Shaping an antibody against a Caulobacteraceae nuclease

The target is a Caulobacteraceae nuclease, or possibly one domain of it: MVGALALMSFAGAAHAQSVCQGSAPSVGVEIHGPVLQVLDSERLCVALGATPDQWVEVRLAPEPLQKTSAYPANRGSLMAVAFAQNITCKIVGAEGGLPVATCKVDDQSVRALTRQPAAYTAGQAWR

The starting binder is an antibody Fv: VH: EVKLEESGAELVRPGASVTLSCAASGYDFTISLTHWVKQPPVGGLEWIGTLFPFLGGQAYNQNFKGRATLTADKSSSTAYMELRSLTSEDSAVYYCTRELFSFGYSSRNGGLDYWGQGTSVTVSS VL: DIQMTQSPSSLSASLGGKVTITCQSSQDVYKFVGWYQHKPGKGPRLLIHYTSKLGPDIPSRFSGSGSGRDYSFSISNLEPEDTATYYCLQERPMPFTFGAGTKLELK

The predicted pose of the binder on its target:
């Protein structure tokens, strides 16, 4: 019963830590600001101001029925679409303590943009 | 007053590496993007990459992937670019420039609004 | 990568006149186009961002317009100090890509 291997496996997942320290907004609230962190394919840190206590983590709301795509929407795709961009998110629910939001960049759905081939290609620039 | 002060001219041999610096003042360097741009003696400007010092996030132009490394020292508000395996094609002026985030409803980032003076790199034998 | 096709590559113009420079992107860039002035020995200078927004302390004789893939930039009331090379830049997504530049000379 040696837990060392299990501990090493769990250490690899810790890099998903959010820098957002802001309070979750209520359902129906609309927030706006630059995206300063993309944690994975669905989670964004949206900055309402200059300090982390003004940064709100949101999870992108699930899309309705959609076609299978050859281009996976991954963290890189979301970086390409949203990082450093001013984004508008409407809070539509909560899941596991996180606000769930529908988000747009320049009036275009973030979810729709991340499924474009150009987003997949551009996302590979990030390290 | 916003300033980006770049390091001095470099003369290096092919195959060597060089590290250029860009010292920022007059703004919050840590919560800003710093971009690097190449101007060869002939031809136009080429974007190299960007660094977000707060998180250490980096993006690179494919043309420089594997040869360029962007870093920062947050305590001195200084950005660095290392270029490795230099060839004569790397002889150019290199600029740093900033991009601020804009906070507030319906705002947009304001572009690459302040630039360093440029660092000349000459690669010759 | 997004290609930015800038025209013309060079032009000459008279003081007090007007010039227009264009950039066409290889795909929609959603108005994320900036215009930069570059003079020898200096860093580039931001003139226009987000298609039409003036940079800080930039006079209104500089202007920009466009949407989709087609963007243009104009200088009116040309002055001797406008002799420079001008670049468009697309800023969405990374990698950022410049047009090839337009050399403007005043007669």
């Amino acid at each position: 019963m040696v837990g060392a291997l299990a501990l090493m496996s769990f250490a690899g997942a810790a890099h998903a830590q959010s820098v957002c320290q802001g309070s979750a907004p209520s359902v129906g609230v609309e927030i706006h600001g630059p995206v300063l962190q993309v944690l994975d394919s669905e989670r964004l840190c949206v900055a309402l101001g200059a300090t982390p206590d003004q940064w709100v983590e949101v999870r992108l709301a699930p899309e309705p029925l959609q076609k299978t795509s050859a281009y996976p929407a991954n963290r890189g795709s979301l970086m390409a679409v949203a990082f450093a961009q001013n984004i508008t998110c409407k809070i539509v629910g909560a899941e596991g303590g996180l606000p769930v939001a529908t988000c747009k960049v320049d009036d275009q759905s973030v979810r729709a943009l991340t499924r474009q081939p150009a987003a997949y290609t551009a996302g590979q620039a990030w390290r | 007053e916003v300033k980006l002060e770049e390091s001095g001219a470099e003369l290096v041999r092919p195959g060597a590496s060089v590290t250029l610096s860009c010292a920022a003042s007059g703004y919050d360097f840590t919560i800003s993007l710093t971009h690097w741009v190449k101007q060869p003696p002939v031809g136009g400007l080429e974007w190299i990459g960007t660094l977000f010092p707060f998180l250490g996030g980096q993006a690179y132009n494919q043309n420089f992937k594997g040869r360029a490394t962007l870093t920062a020292d947050k305590s001195s508000s200084t950005a660095y670019m290392e270029l490795r395996s230099l060839t004569s094609e790397d002889s150019a002026v290199y600029y740093c420039t900033r991009e601020l985030f804009s906070f507030g409803y319906s705002s947009r980032n304001g572009g690459l609004d302040y630039w360093g003076q440029g660092t000349s790199v000459t690669v010759s034998s | 990568d997004i290609q930015m096709t800038q025209s013309p590559s060079s032009l000459s113009a008279s003081l007090g006149g007007k010039v227009t420079i264009t950039c066409q992107s290889s795909q929609d860039v959603y108005k994320f186009v900036g215009w930069y002035q570059h003079k020898p020995g200096k860093g580039p200078r931001l003139l226009i961002h987000y298609t039409s927004k003036l940079g800080p302390d930039i006079p209104s004789r500089f202007s920009g317009s466009g949407s989709g893939r087609d963007y243009s930039f104009s200088i009116s009331n040309l002055e001797p100090e406008d002799t420079a090379t001008y670049y468009c830049l697309q800023e969405r997504p990374m990698p950022f890509t410049f047009g090839a530049g337009t050399k403007l000379e005043l007669k």

The site offers nonpolar surface around Pro34, Leu36, Trp55, Phe83 and Trp126, along with polar groups at His32, Gln85, Asn86 and Asp106. The antibody meets it mainly through CDR-H2 and CDR-H3. Heavy and light chain residues carry the prefixes H: and L:, target residues have none, and numbering is sequential along each chain. All structures and binding outcomes here come from computation, not measurement.

The first mutant changes H:Phe54 to Tyr, L:Phe32 to Tyr and L:Met94 to Gln. H:Phe54 rests against Val19 and Trp55, L:Phe32 grazes Gln85, and L:Met94 lies on Trp126. The combination is computed to be favorable and becomes the incumbent, the design on which further substitutions are made. H:Tyr54 keeps the same partners, L:Tyr32 hydrogen bonds to Gln85 and Asp106, and L:Gln94 adds a hydrogen bond to Trp126. These bonds may outweigh one lost between H:Gly104 and His32, though no single substitution can be credited.

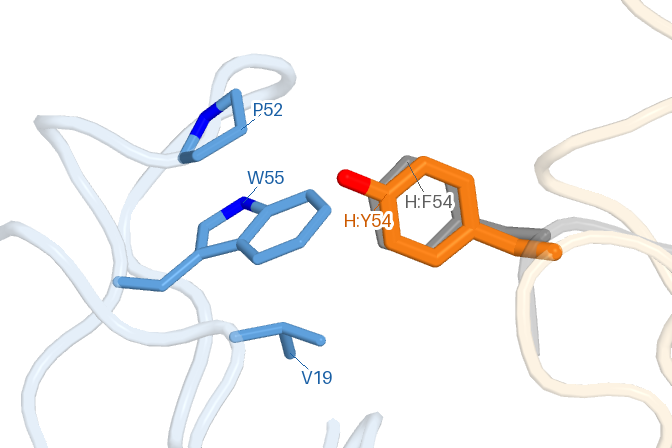
H:Phe54 to Tyr near Val19, Pro52 and Trp55, with the old side chain gray, the new one orange and target residues blue. Throughout, dashed lines are the polar contacts of just the one model drawn; only those that persist from model to model count as bonds in the text.

In CDR-H3, H:Ser106 to Asp alters a residue that only brushes His32. Predicted binding is about level, and the incumbent stays. The aspartate is equally peripheral, so its charge probably has little to act on.

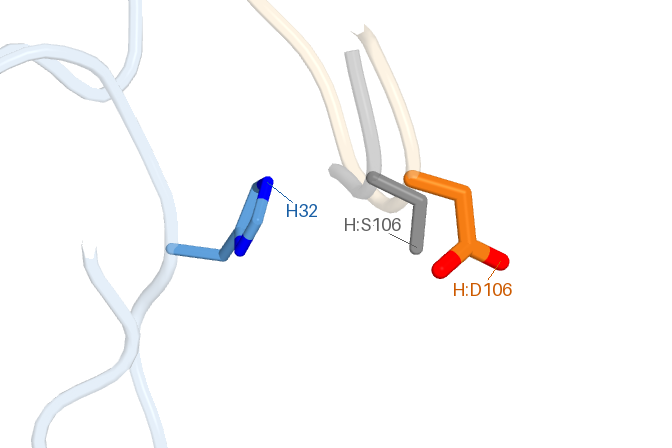
H:Ser106 to Asp beside His32.

Next, H:Phe52 to Gln and H:Tyr54 to Leu replace the ring against Leu36 and Phe83 and the ring against Val19 and Trp55. The result is a large predicted loss. H:Gln52 keeps Phe83 and hydrogen bonds to the Leu36 backbone, while H:Leu54 retains only Trp55. A new polar bond seems a poor trade for aromatic packing here.

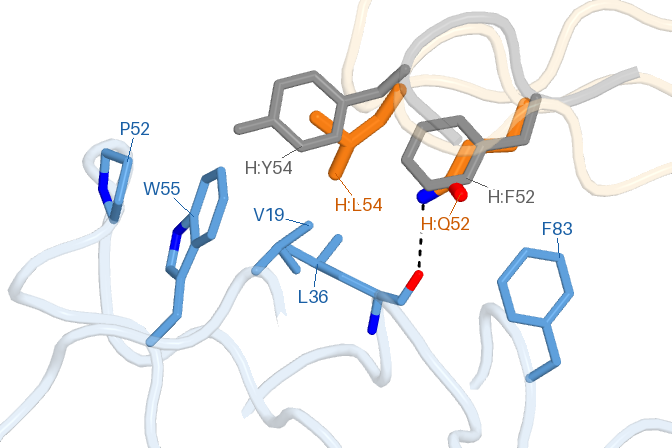
H:Phe52 to Gln and H:Tyr54 to Leu among Val19, Leu36, Trp55 and Phe83.

H:Phe103 to Met swaps the ring covering Pro34, Ala47, Gly49 and Ala50 for a flexible chain. The modelled interaction gets far weaker, and the mutant cannot be placed reliably on the target. Methionine is also nonpolar, which suggests that the ring's flat, rigid shape matters.

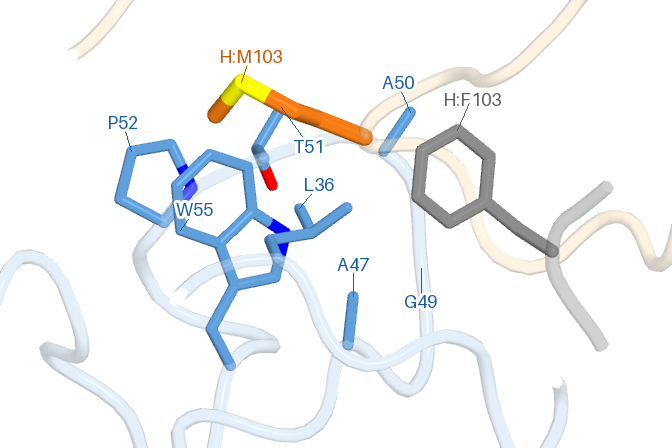
H:Phe103 to Met, overlaid on the incumbent's pose near Ala47, Gly49 and Ala50.

H:Ser102 to Val changes a residue whose backbone hydrogen bonds to Asn86. The prediction hardly moves, and serine stays. Valine makes the same bond, as a main-chain contact allows, although H:Phe52 loses Leu36 and H:Ser107 loses its bond to Asn86.

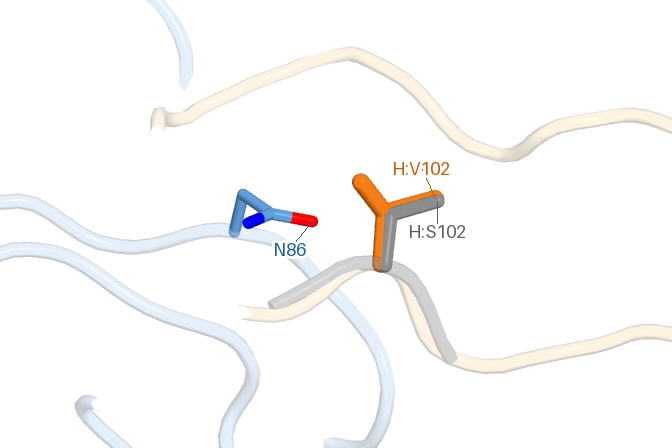
H:Ser102 to Val next to Asn86.

Another mutant combines H:Phe101 to Arg, H:Ser107 to Leu and L:Tyr50 to Asn. H:Phe101 sits on Pro34, Leu36 and Ala84, the H:Ser107 backbone bonds to Asn86, and L:Tyr50 skims Asp106. This is a far poorer predicted binder. H:Arg101 trades the packing for a bond to the Ala84 backbone, H:Leu107 leans on His32, and L:Asn50 finds no lasting partner. The salt bridge from H:Arg108 to Asp106 also disappears. Putting a charge on a nonpolar patch is one plausible cause.

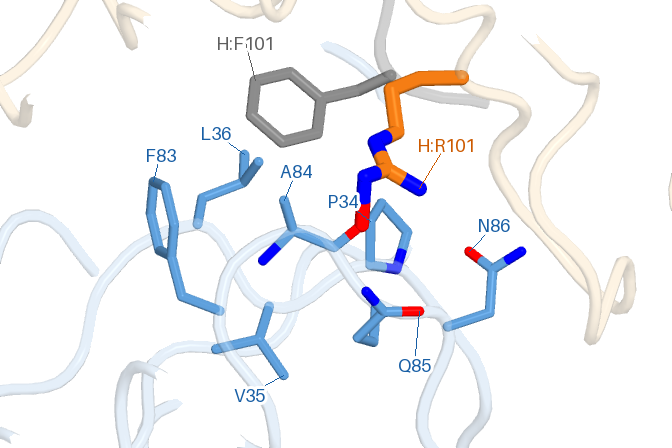
H:Phe101 to Arg among Pro34, Leu36 and Ala84.

H:Phe103 to Leu, at the patch around Pro34 and Ala47, is paired with H:Tyr105 to Asp, which replaces a ring lying against His32. The pair is computed to be strongly unfavorable. No dependable pose emerges, so contacts cannot explain it, but the result fits a need for a ring at H:103.

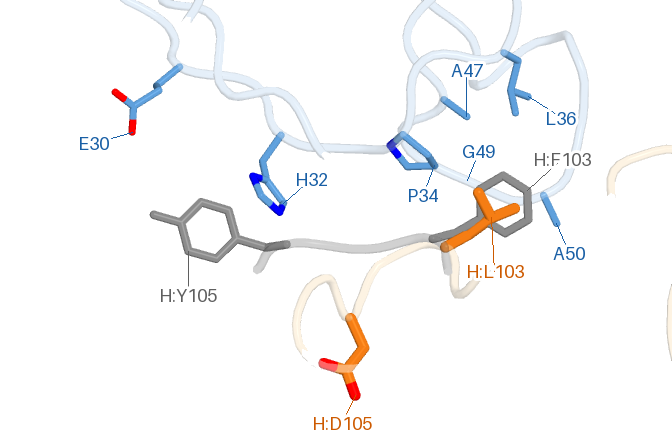
H:Phe103 to Leu and H:Tyr105 to Asp near His32, Pro34 and Ala47.

H:Tyr54 to Asn puts a short amide where the ring meets Val19 and Trp55. A large predicted loss follows. Asparagine just reaches Val19 and leaves Trp55, so it is probably too small and polar for this surface.

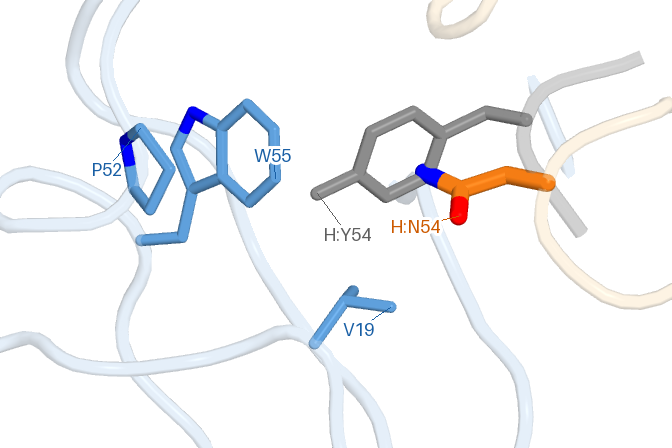
H:Tyr54 to Asn with Val19, Pro52 and Trp55.

H:Ile31 to Tyr enlarges another neighbor of Trp55, while L:Gln27 to Lys changes a residue in glancing contact with Ala118. The modelled interaction gets weaker. Both new residues keep those contacts, but H:Tyr54 loses Trp55, perhaps crowded out by the added ring.

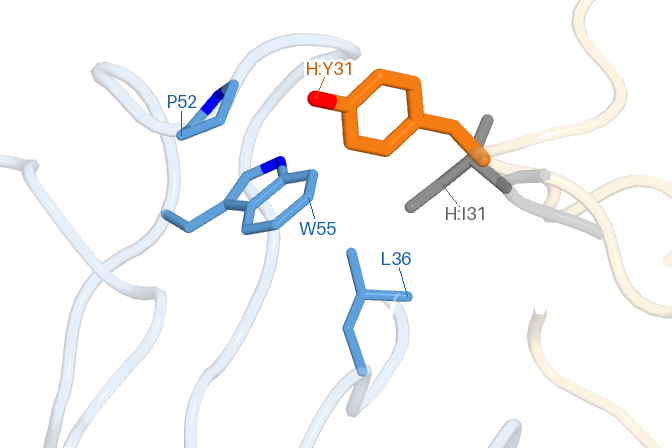
H:Ile31 to Tyr near Leu36, Pro52 and Trp55.

H:Gly104 to Asp comes with L:Arg92 to Lys. The glycine lightly touches His32, Leu48 and Asn86, and the arginine rests on Gln85. The mutant is computed to be roughly neutral and is not kept. H:Asp104 only grazes Asn86, and L:Lys92 forms a salt bridge with Asp106, possibly offset by H:Ser107 losing its backbone bond to Asn86.

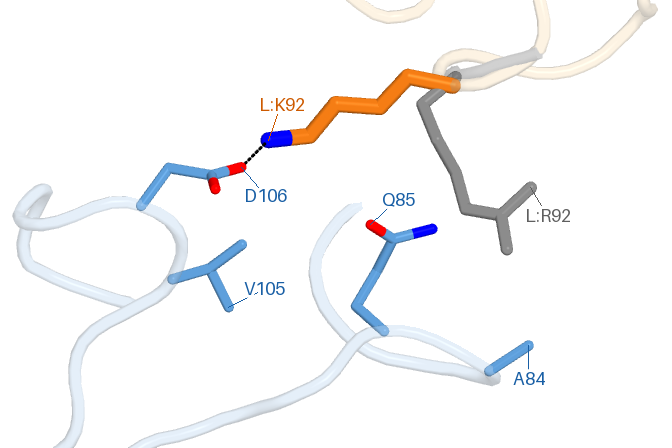
L:Arg92 to Lys beside Gln85, Val105 and Asp106.

H:Gln58 to Thr and H:Tyr105 to Pro alter, respectively, a residue bonded backbone to backbone with Arg127 and the ring on His32. Together they give a predicted gain and a new incumbent. H:Thr58 preserves the bond, H:Pro105 has little contact with His32, and the H:Ser107 backbone gains a bond to that histidine. Proline may steady the loop, though neither substitution is tested alone.

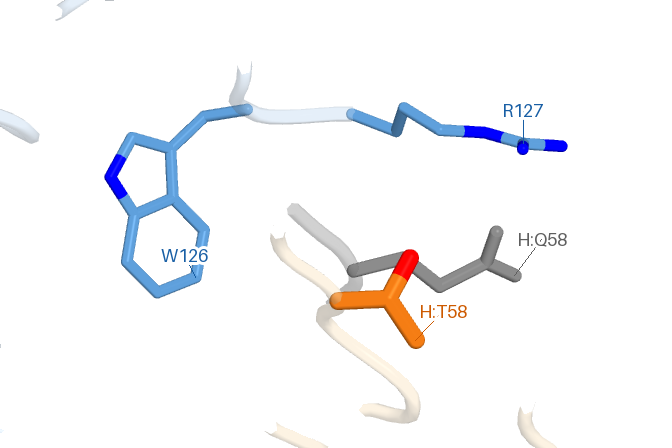
H:Gln58 to Thr alongside Trp126 and Arg127.

H:Tyr54 to Arg brings a long, charged side chain to the contact with Val19 and Trp55. This is a poorer predicted binder. Arginine holds Trp55 but not Val19, and the bond from H:Ser107 to His32 is among the contacts lost elsewhere. Its flat tip probably imitates a ring only in part.

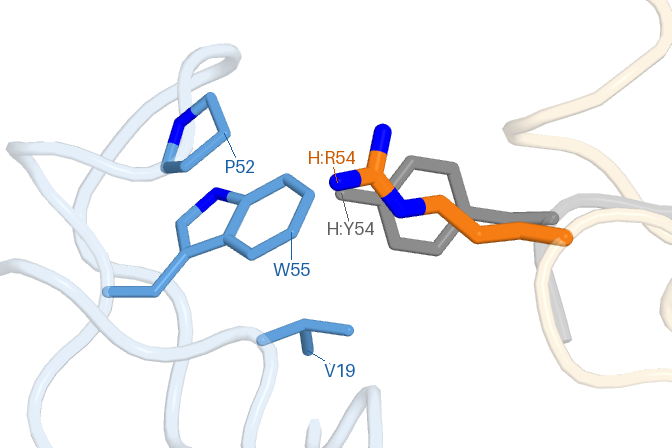
H:Tyr54 to Arg near Val19, Pro52 and Trp55.

H:Gly57 to Pro adds a side chain where CDR-H2 scarcely reaches Trp126. The modelled interaction gets stronger, making this the incumbent. Proline nestles against Met79, Phe83 and Trp126. Nearby, H:Tyr54 gains Pro52 and H:Leu55 gains Val19, while H:Leu33 loses Phe83. The compact ring likely fills vacant nonpolar space and may also stiffen the loop.

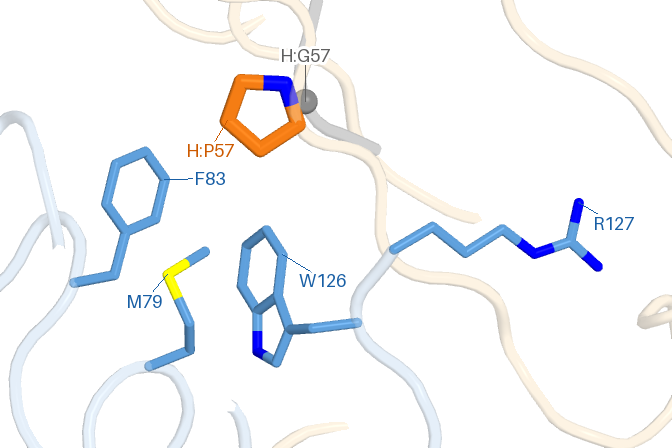
H:Gly57 to Pro among Met79, Phe83 and Trp126.

H:Ser107 to Thr and L:Tyr32 to Asn follow. The serine hydrogen bonds to His32 and Asn86, and the tyrosine both bonds to and lies against Asp106. Predicted binding is essentially unchanged, so the incumbent stands. The new residues preserve these hydrogen bonds, which seem to matter more than the tyrosine's bulk.

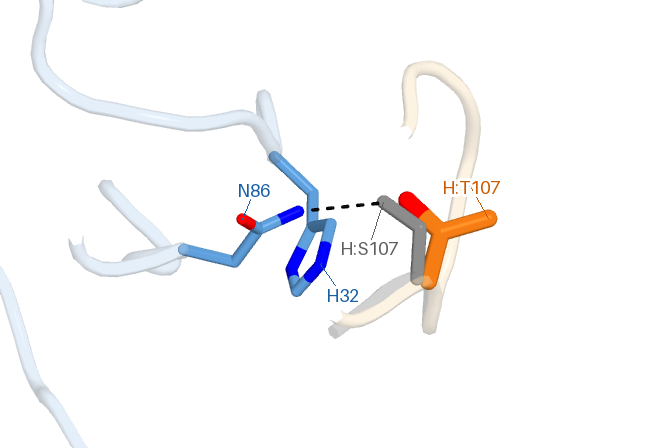
H:Ser107 to Thr with His32 and Asn86.

H:Phe101 to Tyr, H:Phe103 to Ser and H:Ser106 to Gly change both rings around Pro34 and a marginal contact with His32. The set is computed to be highly unfavorable. The pose shifts: H:Tyr101 keeps only Pro34, H:Ser103 merely brushes His32 and Asn86, and H:Gly106 has no stable contact. Losing the H:103 ring is a likely contributor, given the methionine result.

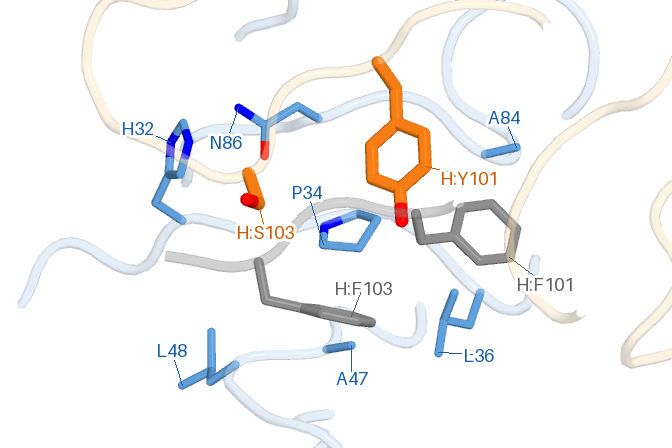
H:Phe103 to Ser and H:Phe101 to Tyr around Pro34, Leu36, Ala47 and Ala84.

H:Tyr54 to Trp enlarges the ring now on Pro52 and Trp55, and H:Thr58 to Arg changes the backbone partner of Arg127. The outcome is a predicted loss. The backbone bond survives, but H:Trp54 keeps only Trp55, and H:Leu55 loses Val19. The larger ring may fit less well, although the arginine could also contribute.

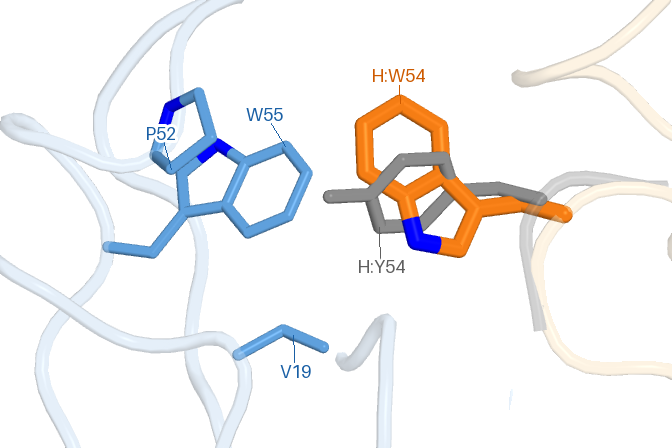
H:Tyr54 to Trp beside Val19, Pro52 and Trp55.

H:Tyr54 to Arg and H:Thr58 to Phe revisit those contacts, joined by H:Arg108 to Lys at the salt bridge with Asp106. The modelled interaction gets much weaker. Lysine maintains the bridge, but H:Arg54 loses Pro52, and H:Phe58 gives up the Arg127 bond to lie on Phe83. H:Pro57 loses Met79, Phe83 and Trp126, suggesting that the phenylalanine displaces it and compounds the cost of arginine at H:54.

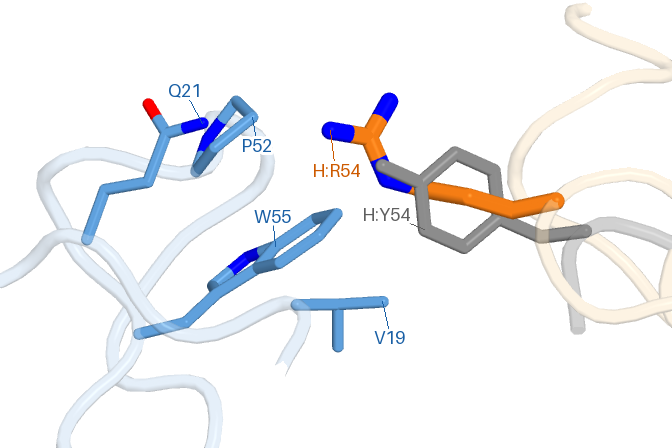
H:Tyr54 to Arg with Val19, Gln21, Pro52 and Trp55.

The best design carries H:Tyr54, H:Pro57, H:Thr58, H:Pro105, L:Tyr32 and L:Gln94. It is a far better predicted binder than the start, with a confidently modelled interface.

Its sequence is: VH: EVKLEESGAELVRPGASVTLSCAASGYDFTISLTHWVKQPPVGGLEWIGTLFPYLGPTAYNQNFKGRATLTADKSSSTAYMELRSLTSEDSAVYYCTRELFSFGPSSRNGGLDYWGQGTSVTVSS VL: DIQMTQSPSSLSASLGGKVTITCQSSQDVYKYVGWYQHKPGKGPRLLIHYTSKLGPDIPSRFSGSGSGRDYSFSISNLEPEDTATYYCLQERPQPFTFGAGTKLELK

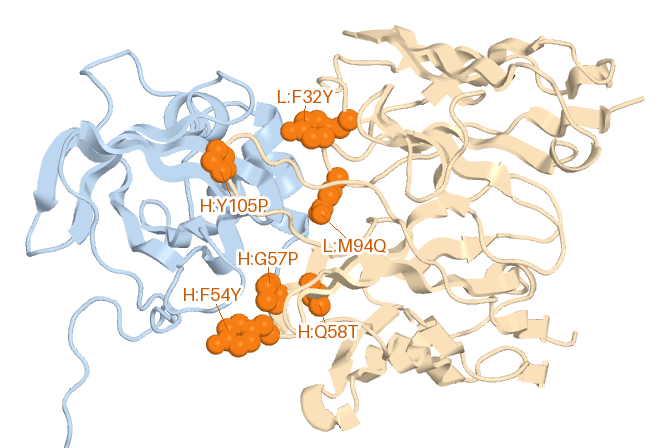
The final complex, with the target pale blue, the binder pale orange and side chains that differ from the start as orange spheres.

Against this target, the predictions favor a close-fitting nonpolar core. The clearest preferences are phenylalanine at H:103 over Pro34 and Ala47 through Ala50, a single aromatic ring such as tyrosine at H:54 against Trp55, and proline at H:57 among Met79, Phe83 and Trp126. Phenylalanines at H:52 and H:101, both on Leu36, also appear worth keeping, though that evidence comes from combined substitutions.

Around this core, the favored designs offer hydrogen bonds from CDR-H3 to His32 and Asn86, with a small hydroxyl side chain at H:107, and retain the backbone bond from H:58 to Arg127. They meet Asp106 with a positive charge at H:108 and a hydrogen bond donor at L:32. Positions H:102, H:104 and H:106 look more tolerant. The predictions argue against flexible, charged or small polar replacements for the core rings and, more tentatively, against extra bulk at H:31, H:54 or H:58.